An acid-rich surface is costly to cover, since each buried carboxylate gives up water and needs a polar partner in return. This site on a DUF6924 domain-containing protein from Micromonospora mixes such groups with aromatic and aliphatic side chains across loops, strands and helices. The binder is a nanobody, numbered sequentially along its chain rather than by an antibody scheme.

Target sequence: MAELPGTWSVPVVRADFTDDAVWNQIKESIAEPTEEGFGADVDFVEDRALNGLDEATIVASYPPSYPHDYRHPVLFVIDAIAVTTPGHPVLVINLNAGVDARPFRALPRQVQAIQNNLSLANMDYIEFATSTGADGVFRGF

Starting nanobody: EVQLVESGGGLVQTGDSLRLSCAASGSIFRFNPFAWFRQAPGKQRELVARVLPNGIAGYADFAKVRFTISRDTAKQTVYLQMSSLRPEDTAVYYCAVKIRGEDYWGQGTQVTVSS

Here is the predicted structure of the unmutated complex.
């Protein structure tokens, strides 16, 4: 499997290519700035080679650091569950080694908060991962 | 409209220092991450450094020791301080800002490092 290029911002990876309209809807929701004016610092990645791949394979395809020693703290994946489930819950994957790395789901509107707080080191991944509802979806604090 | 104005490029000698500036208009400076990229002849454009609105910076491996990205809120300007320049640093340097998931680019400023 070819190694994918790194991104200068936190990656949001398209892993389901069955519905372009839903993909575009999710992108717009992620990209919408907050009331304070903050936008998500993300790169949207659309490589059809990733279609239908599981979490571990996608993570292995992306370099863990960018461009070399700089490491993104988190990866977002728009998979079949995100596309087909009401609310379009985005898969969130911890990229920091040595900690409980279990993925969780988040609403697209929450991606900005997760990304910015992790990129700014204001909060830890586990603070978001343990604030999900009963269905495993983070909807905000 | 997004406007990024780069300046500070030029011809320098190996070992010199140079500071590039990127002035941004309007409110785009306060809320958005900025980056410097470079493109040498015949090469792909590559990230040099990026800086978040709060000042946290990230660097390409080749830039880590010799270059510093910073931002000056009062002047709405992003800087790239380059030290110990080498001929392989010769490139067009571009300022970029990310807004709503999209990249916006300046026109670039040429840096040429002679032996």
């Amino acid at each position: 499997m070819a190694e994918l290029p790194g991104t200068w911002s936190v990656p949001v990876v398209r892993a389901d290519f069955t519905d372009d309209a839903v993909w575009n809807q999710i992108k717009e929701s992620i990209a919408e700035p907050t009331e304070e004016g903050f936008g998500a610092d993300v790169d949207f990645v659309e490589d059809r080679a990733l279609n239908g791949l599981d979490e571990a394979t996608i993570v292995a395809s992306y370099p863990p650091s960018y461009p070399h020693d700089y490491r993104h703290p988190v990866l977002f994946v728009i998979d079949a569950i995100a596309v087909t489930t009401p609310g379009h819950p985005v898969l969130v994957i911890n990229l920091n080694a040595g900690v409980d790395a279990r993925p969780f789901r988040a609403l697209p509107r929450q991606v900005q908060a997760i990304q910015n707080n992790l990129s700014l080191a204001n909060m830890d991944y586990i603070e978001f991962a343990t604030s999900t509802g009963a269905d495993g979806v983070f909807r905000g604090f | 409209e997004v406007q990024l104005v780069e300046s500070g490029g030029g011809l320098v000698q190996t070992g010199d220092s140079l500071r590039l500036s990127c002035a941004a208009s309007g409110s785009i400076f306060r809320f958005n991450p900025f980056a410097w990229f470079r493109q040498a002849p015949g090469k792909q454009r590559e990230l040099v450094a990026r800086v978040l609105p709060n000042g946290i910076a990230g660097y390409a491996d080749f830039a880590k020791v010799r270059f510093t990205i910073s931002r000056d809120t009062a002047k709405q300007t992003v800087y790239l301080q380059m030290s110990s320049l080498r001929p392989e640093d010769t490139a067009v340097y571009y300022c970029a800002v990310k807004i709503r998931g999209e990249d916006y680019w300046g026109q670039g400023t040429q840096v040429t490092v002679s032996s």

All structures and binding outcomes here are computed, and none has been tested experimentally. Every change is to the binder, and the starting nanobody is the first running best.

## Design 1: P33->S and A35->Y

The binder bearing P33->S and A35->Y is predicted to engage the target less tightly than the running best does. In CDR1, P33 rests against target D41 and A35 against target W8, but the variant has no reliable placement. Serine may loosen the loop or tyrosine may crowd W8; the pair cannot be separated.

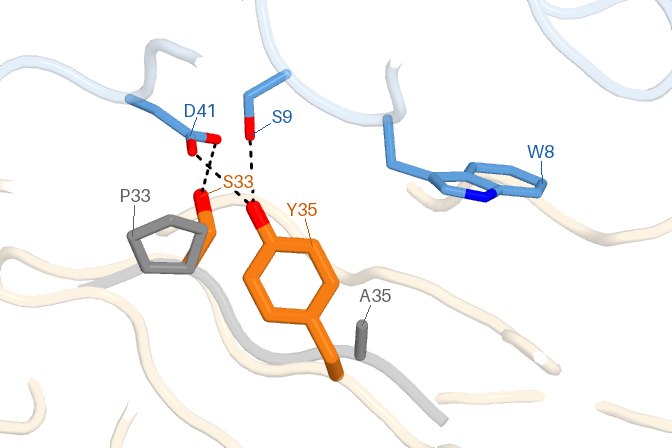
P33->S and A35->Y near target W8, S9 and D41, with old side chains gray, new ones orange and target residues blue. Throughout, dashed lines are the polar contacts of just the one model drawn; the text goes by what most predictions agree on, which may be fewer bonds.

## Design 2: F31->Y and K98->V

If the binder undergoes F31->Y and K98->V, its complex is expected to form less readily. F31 in CDR1 covers target E36, G37 and F38. K98 in CDR3 lies along target W8, S9, D41 and V42 and forms a salt bridge with D43. The variant's position is uncertain. Valine's lack of reach and charge is a plausible cause, though it is not isolated.

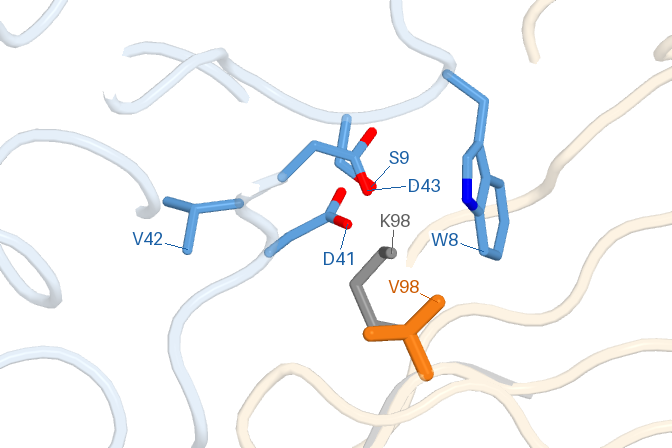
K98->V laid onto the earlier pose, beside target W8, S9 and D41 to D43.

## Design 3: R100->K and D103->S

Applied to the running best, R100->K with D103->S disfavors predicted binding. In CDR3, R100 touches target P33, while D103 hydrogen-bonds to target W8 and sits near the like-charged D43. No dependable pose emerges. Removing that repulsion may not repay disturbing the other contacts.

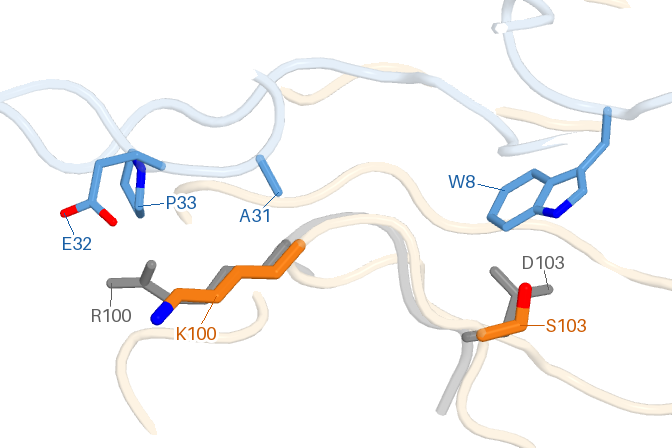
R100->K and D103->S with target W8, A31, E32 and P33.

## Design 4: R30->N and K98->I

For R30->N with K98->I, the computed binding verdict is unfavorable. R30 in CDR1 has no steady target contact, whereas isoleucine cannot replace K98's salt bridge to target D43. The complex is again unresolved. Suspicion falls on position 98, although both changes remove positive charge near an acidic target.

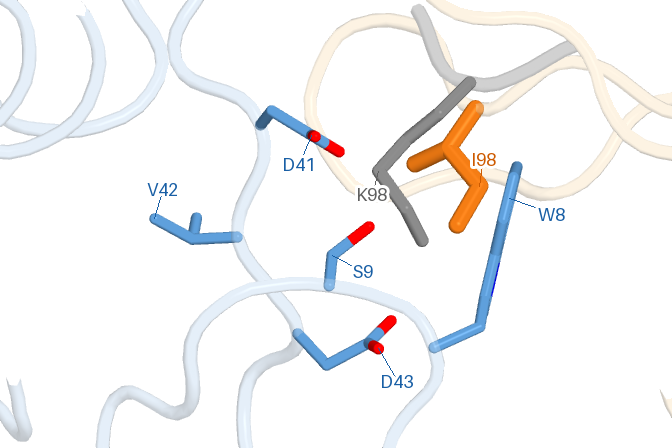
K98->I laid onto the earlier pose, beside target W8, S9 and D41 to D43.

## Design 5: D103->E

It would seem that D103->E leaves predicted affinity lower. Glutamate keeps the charge near target D43 but adds a methylene, and the binder no longer docks convincingly. Aspartate's shorter reach may suit the hydrogen bond to target W8 in this pose.

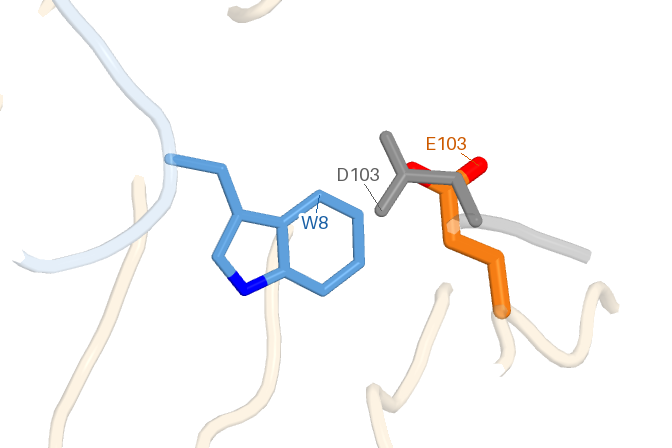
D103->E beside target W8.

## Design 6: F31->W and P33->V

The binder bearing F31->W and P33->V is modelled to engage less tightly than the running best. A larger ring replaces the one over target E36 to F38, and the proline against target D41 is lost. With no trustworthy pose, extra bulk and altered loop shape both remain possible explanations.

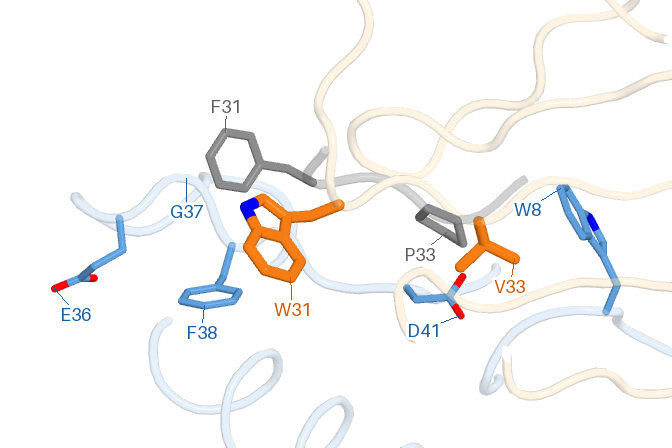
F31->W and P33->V with target W8, E36 to F38 and D41.

## Design 7: G101->F

With G101->F, the complex is expected to form less readily. This CDR3 glycine only grazes target V42 and F44, and the variant finds no well-defined position. A phenyl ring may be too large for the space.

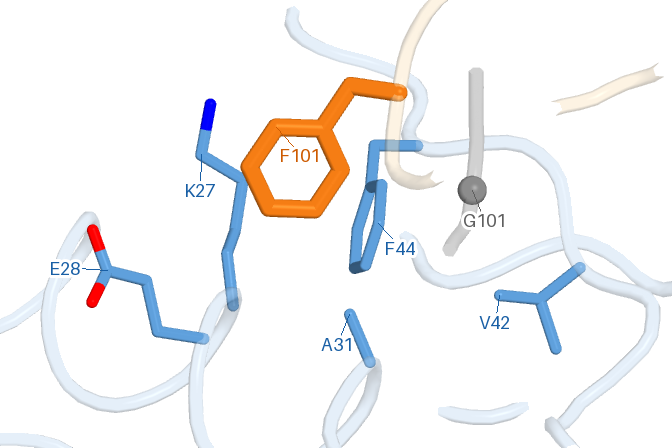
G101->F near target A31, V42 and F44.

## Design 8: N54->E and Y59->K

Applied together, N54->E and Y59->K strongly favor predicted binding. Both are in CDR2. N54 lies against target L120, whereas E54 only brushes F38, N116 and L120. Position 59 trades a faint contact with target P67 for one with Y70.

The larger differences lie elsewhere, because the pose shifts. Binder F31 gains a backbone-to-backbone hydrogen bond with target G39, and R50 gains a salt bridge with target D41. Framework L47 exchanges target Y66 for Y70, while binder D61 and K64 lose contact with target H68 and D69, respectively. The new polar pairings probably explain the gain, but neither change can be credited alone. Both carry forward in the new running best.

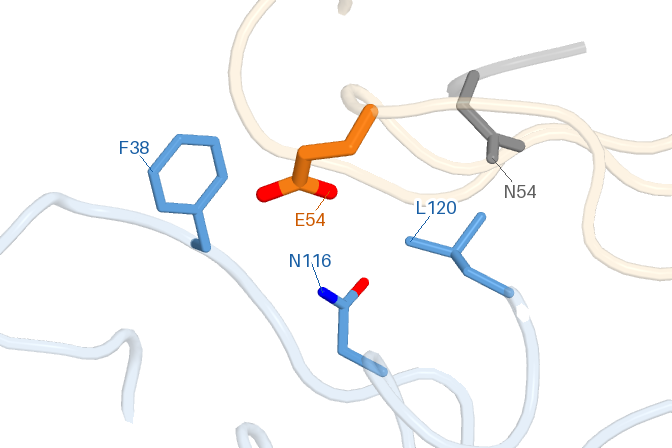
N54->E beside target F38, N116 and L120.

## Design 9: F31->D

For F31->D, the computed verdict is strongly unfavorable. Aspartate keeps the backbone bond to target G39 and the contact with G37, but loses E36 and F38. The backbone bond appears insufficient without a ring covering this loop, and a carboxylate near E36 may add repulsion.

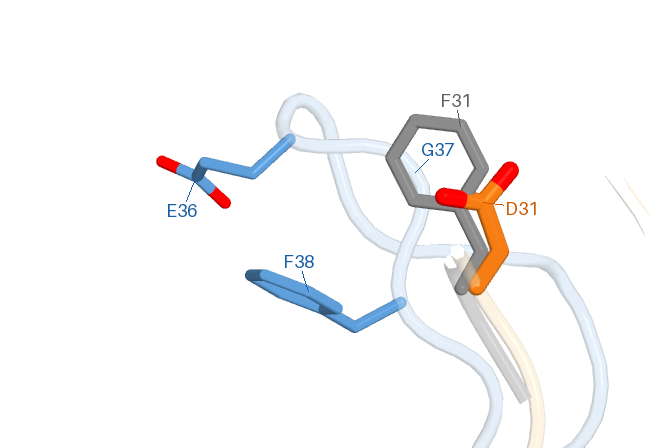
F31->D against target E36, G37 and F38.

## Design 10: L52->H

L52->H seems to leave predicted affinity about where it was. In CDR2, leucine nestles against target D41, N116 and L120. Histidine still touches D41 and L120 and hydrogen-bonds to D41 and N116. Those bonds may just repay the cost of burying a polar ring. L52 stays.

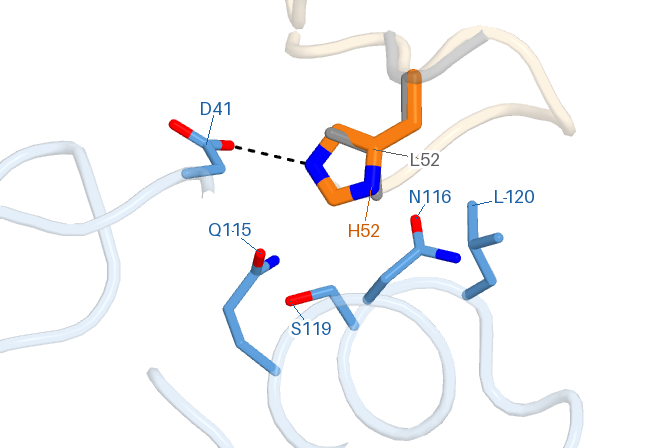
L52->H among target D41, N116 and L120.

## Design 11: R50->F and E54->L

The binder bearing R50->F and E54->L is predicted to engage far less tightly than the running best. R50 in CDR2 hydrogen-bonds to target S9 and the W8 backbone and pairs with D41. Phenylalanine offers only surface contact, with target G6, T7 and W8. The pose shifts, L54 lands on target S65, and binder F31 loses its bond to G39. Losing arginine's polar network is a likely cause, though E54->L may contribute.

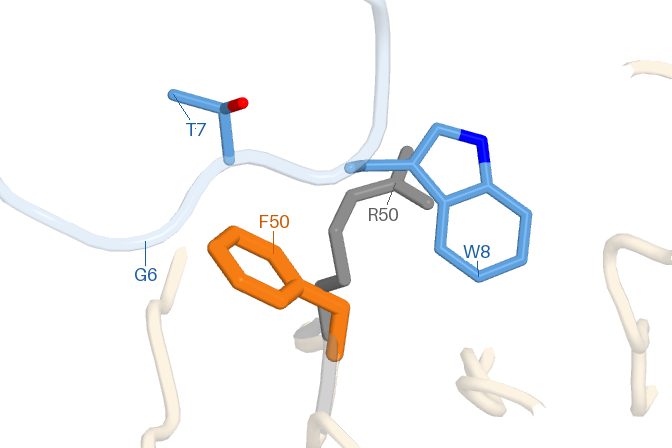
R50->F near target G6, T7 and W8, with the old binder laid onto the new pose.

## Design 12: F31->Y

After F31->Y, the complex is expected to form about as readily. Tyrosine keeps the contacts with target E36, G37 and F38 and the backbone bond to G39. The ring seems to do the work, and the hydroxyl adds no evident partner. This tolerance points toward K98->V in design 2, although that began from a different pose. F31 stays.

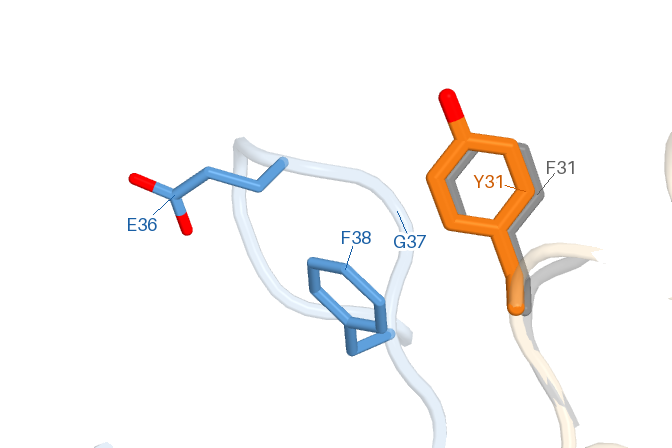
F31->Y against target E36, G37 and F38.

## Design 13: G101->A

Applied to the running best, G101->A favors predicted binding. Glycine skims target A31, V42 and F44, whereas alanine settles against F44. A methyl group plausibly fills a small nonpolar gap that could not take phenylalanine in the earlier pose, and it may also steady CDR3. A101 joins E54 and K59 in the running best.

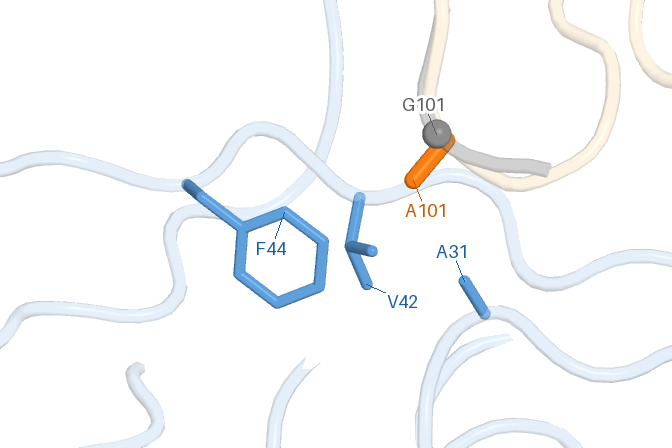
G101->A beside target A31, V42 and F44.

## Design 14: R50->Y

For R50->Y, the computed verdict is strongly unfavorable. Tyrosine still touches target W8 but loses the hydrogen bond to its backbone and the salt bridge to D41. Binder F31 also loses its bond to G39, and L52 leaves target N116 and L120, although binder I56 reaches L120. This single change suggests that arginine holds the surrounding interface in register.

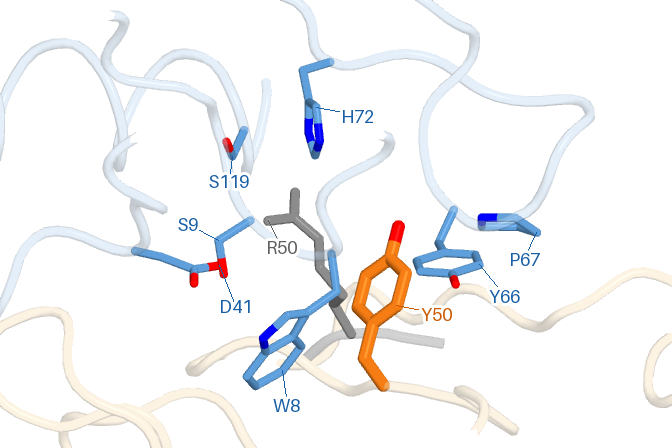
R50->Y near target W8, S9 and D41.

## Design 15: E54->H

It would seem that E54->H leaves predicted affinity roughly unchanged. In the current running best, E54 hydrogen-bonds to target N116 and touches L120. Histidine leans on target F38 instead, while binder R50 gains a hydrogen bond to target Y70. The exchange appears even, so negative charge here looks dispensable. E54 stays.

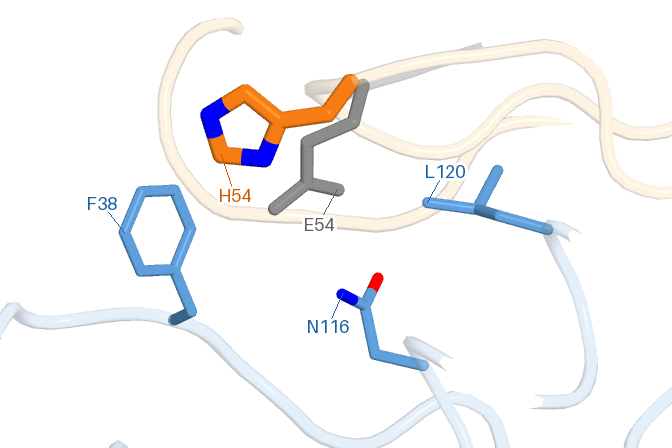
E54->H among target F38, N116 and L120.

## Design 16: R50->L and K98->N

The binder bearing R50->L and K98->N is predicted to engage far less tightly than the running best. R50 and K98 form salt bridges with target D41 and D43 and hydrogen bonds to the backbone of W8 and V42, respectively. Their shorter, neutral replacements yield no credible pose. Losing both charged anchors probably explains this, though their shares are unknown.

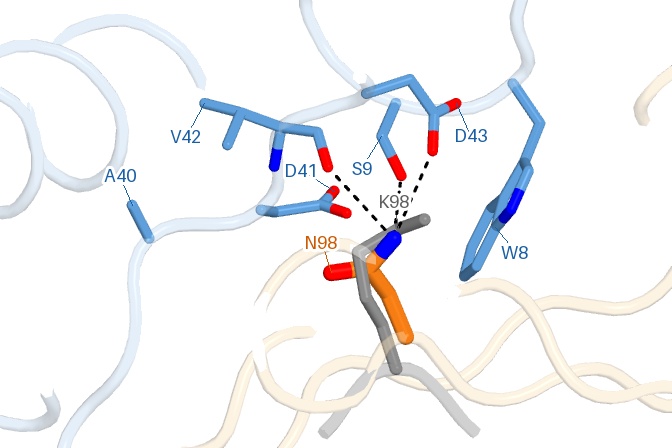
K98->N beside target W8, S9 and A40 to D43.

## What this target wants

The best design overall is design 13, carrying N54->E, Y59->K and G101->A. Its modelled interface is confident, and its predicted binding is far better than the starting nanobody's.

Final sequence: EVQLVESGGGLVQTGDSLRLSCAASGSIFRFNPFAWFRQAPGKQRELVARVLPEGIAGKADFAKVRFTISRDTAKQTVYLQMSSLRPEDTAVYYCAVKIRAEDYWGQGTQVTVSS

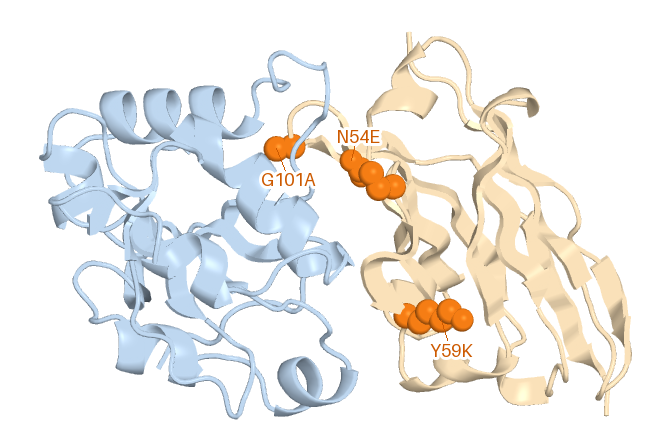
The final complex, with the target pale blue, the binder pale orange and side chains that differ from the start as orange spheres.

The predictions favor long, positive side chains facing the target's acids: binder R50 for D41 and K98 for D43, each also bonding to target backbone. The evidence is firmest for R50, since K98 is only changed in pairs. Binder R100 adds a salt bridge to target E32.

Around these anchors, they favor phenylalanine or tyrosine at binder 31 over the target's E36 to G39 loop, and alanine at 101 against target F44. Framework F37 and L47 cover target W8. Near the target's N116 and L120, there is latitude: leucine or histidine at 52, and glutamate or histidine at 54, with E54 and K59 supported only as a pair.

They disfavor neutral replacements for R50 or K98, aspartate at 31 and, in the starting pose, a bulky ring at 101. Binder P33 and D103 are best kept on present evidence, since every design altering them fares worse, even though D103 remains near the like-charged target D43.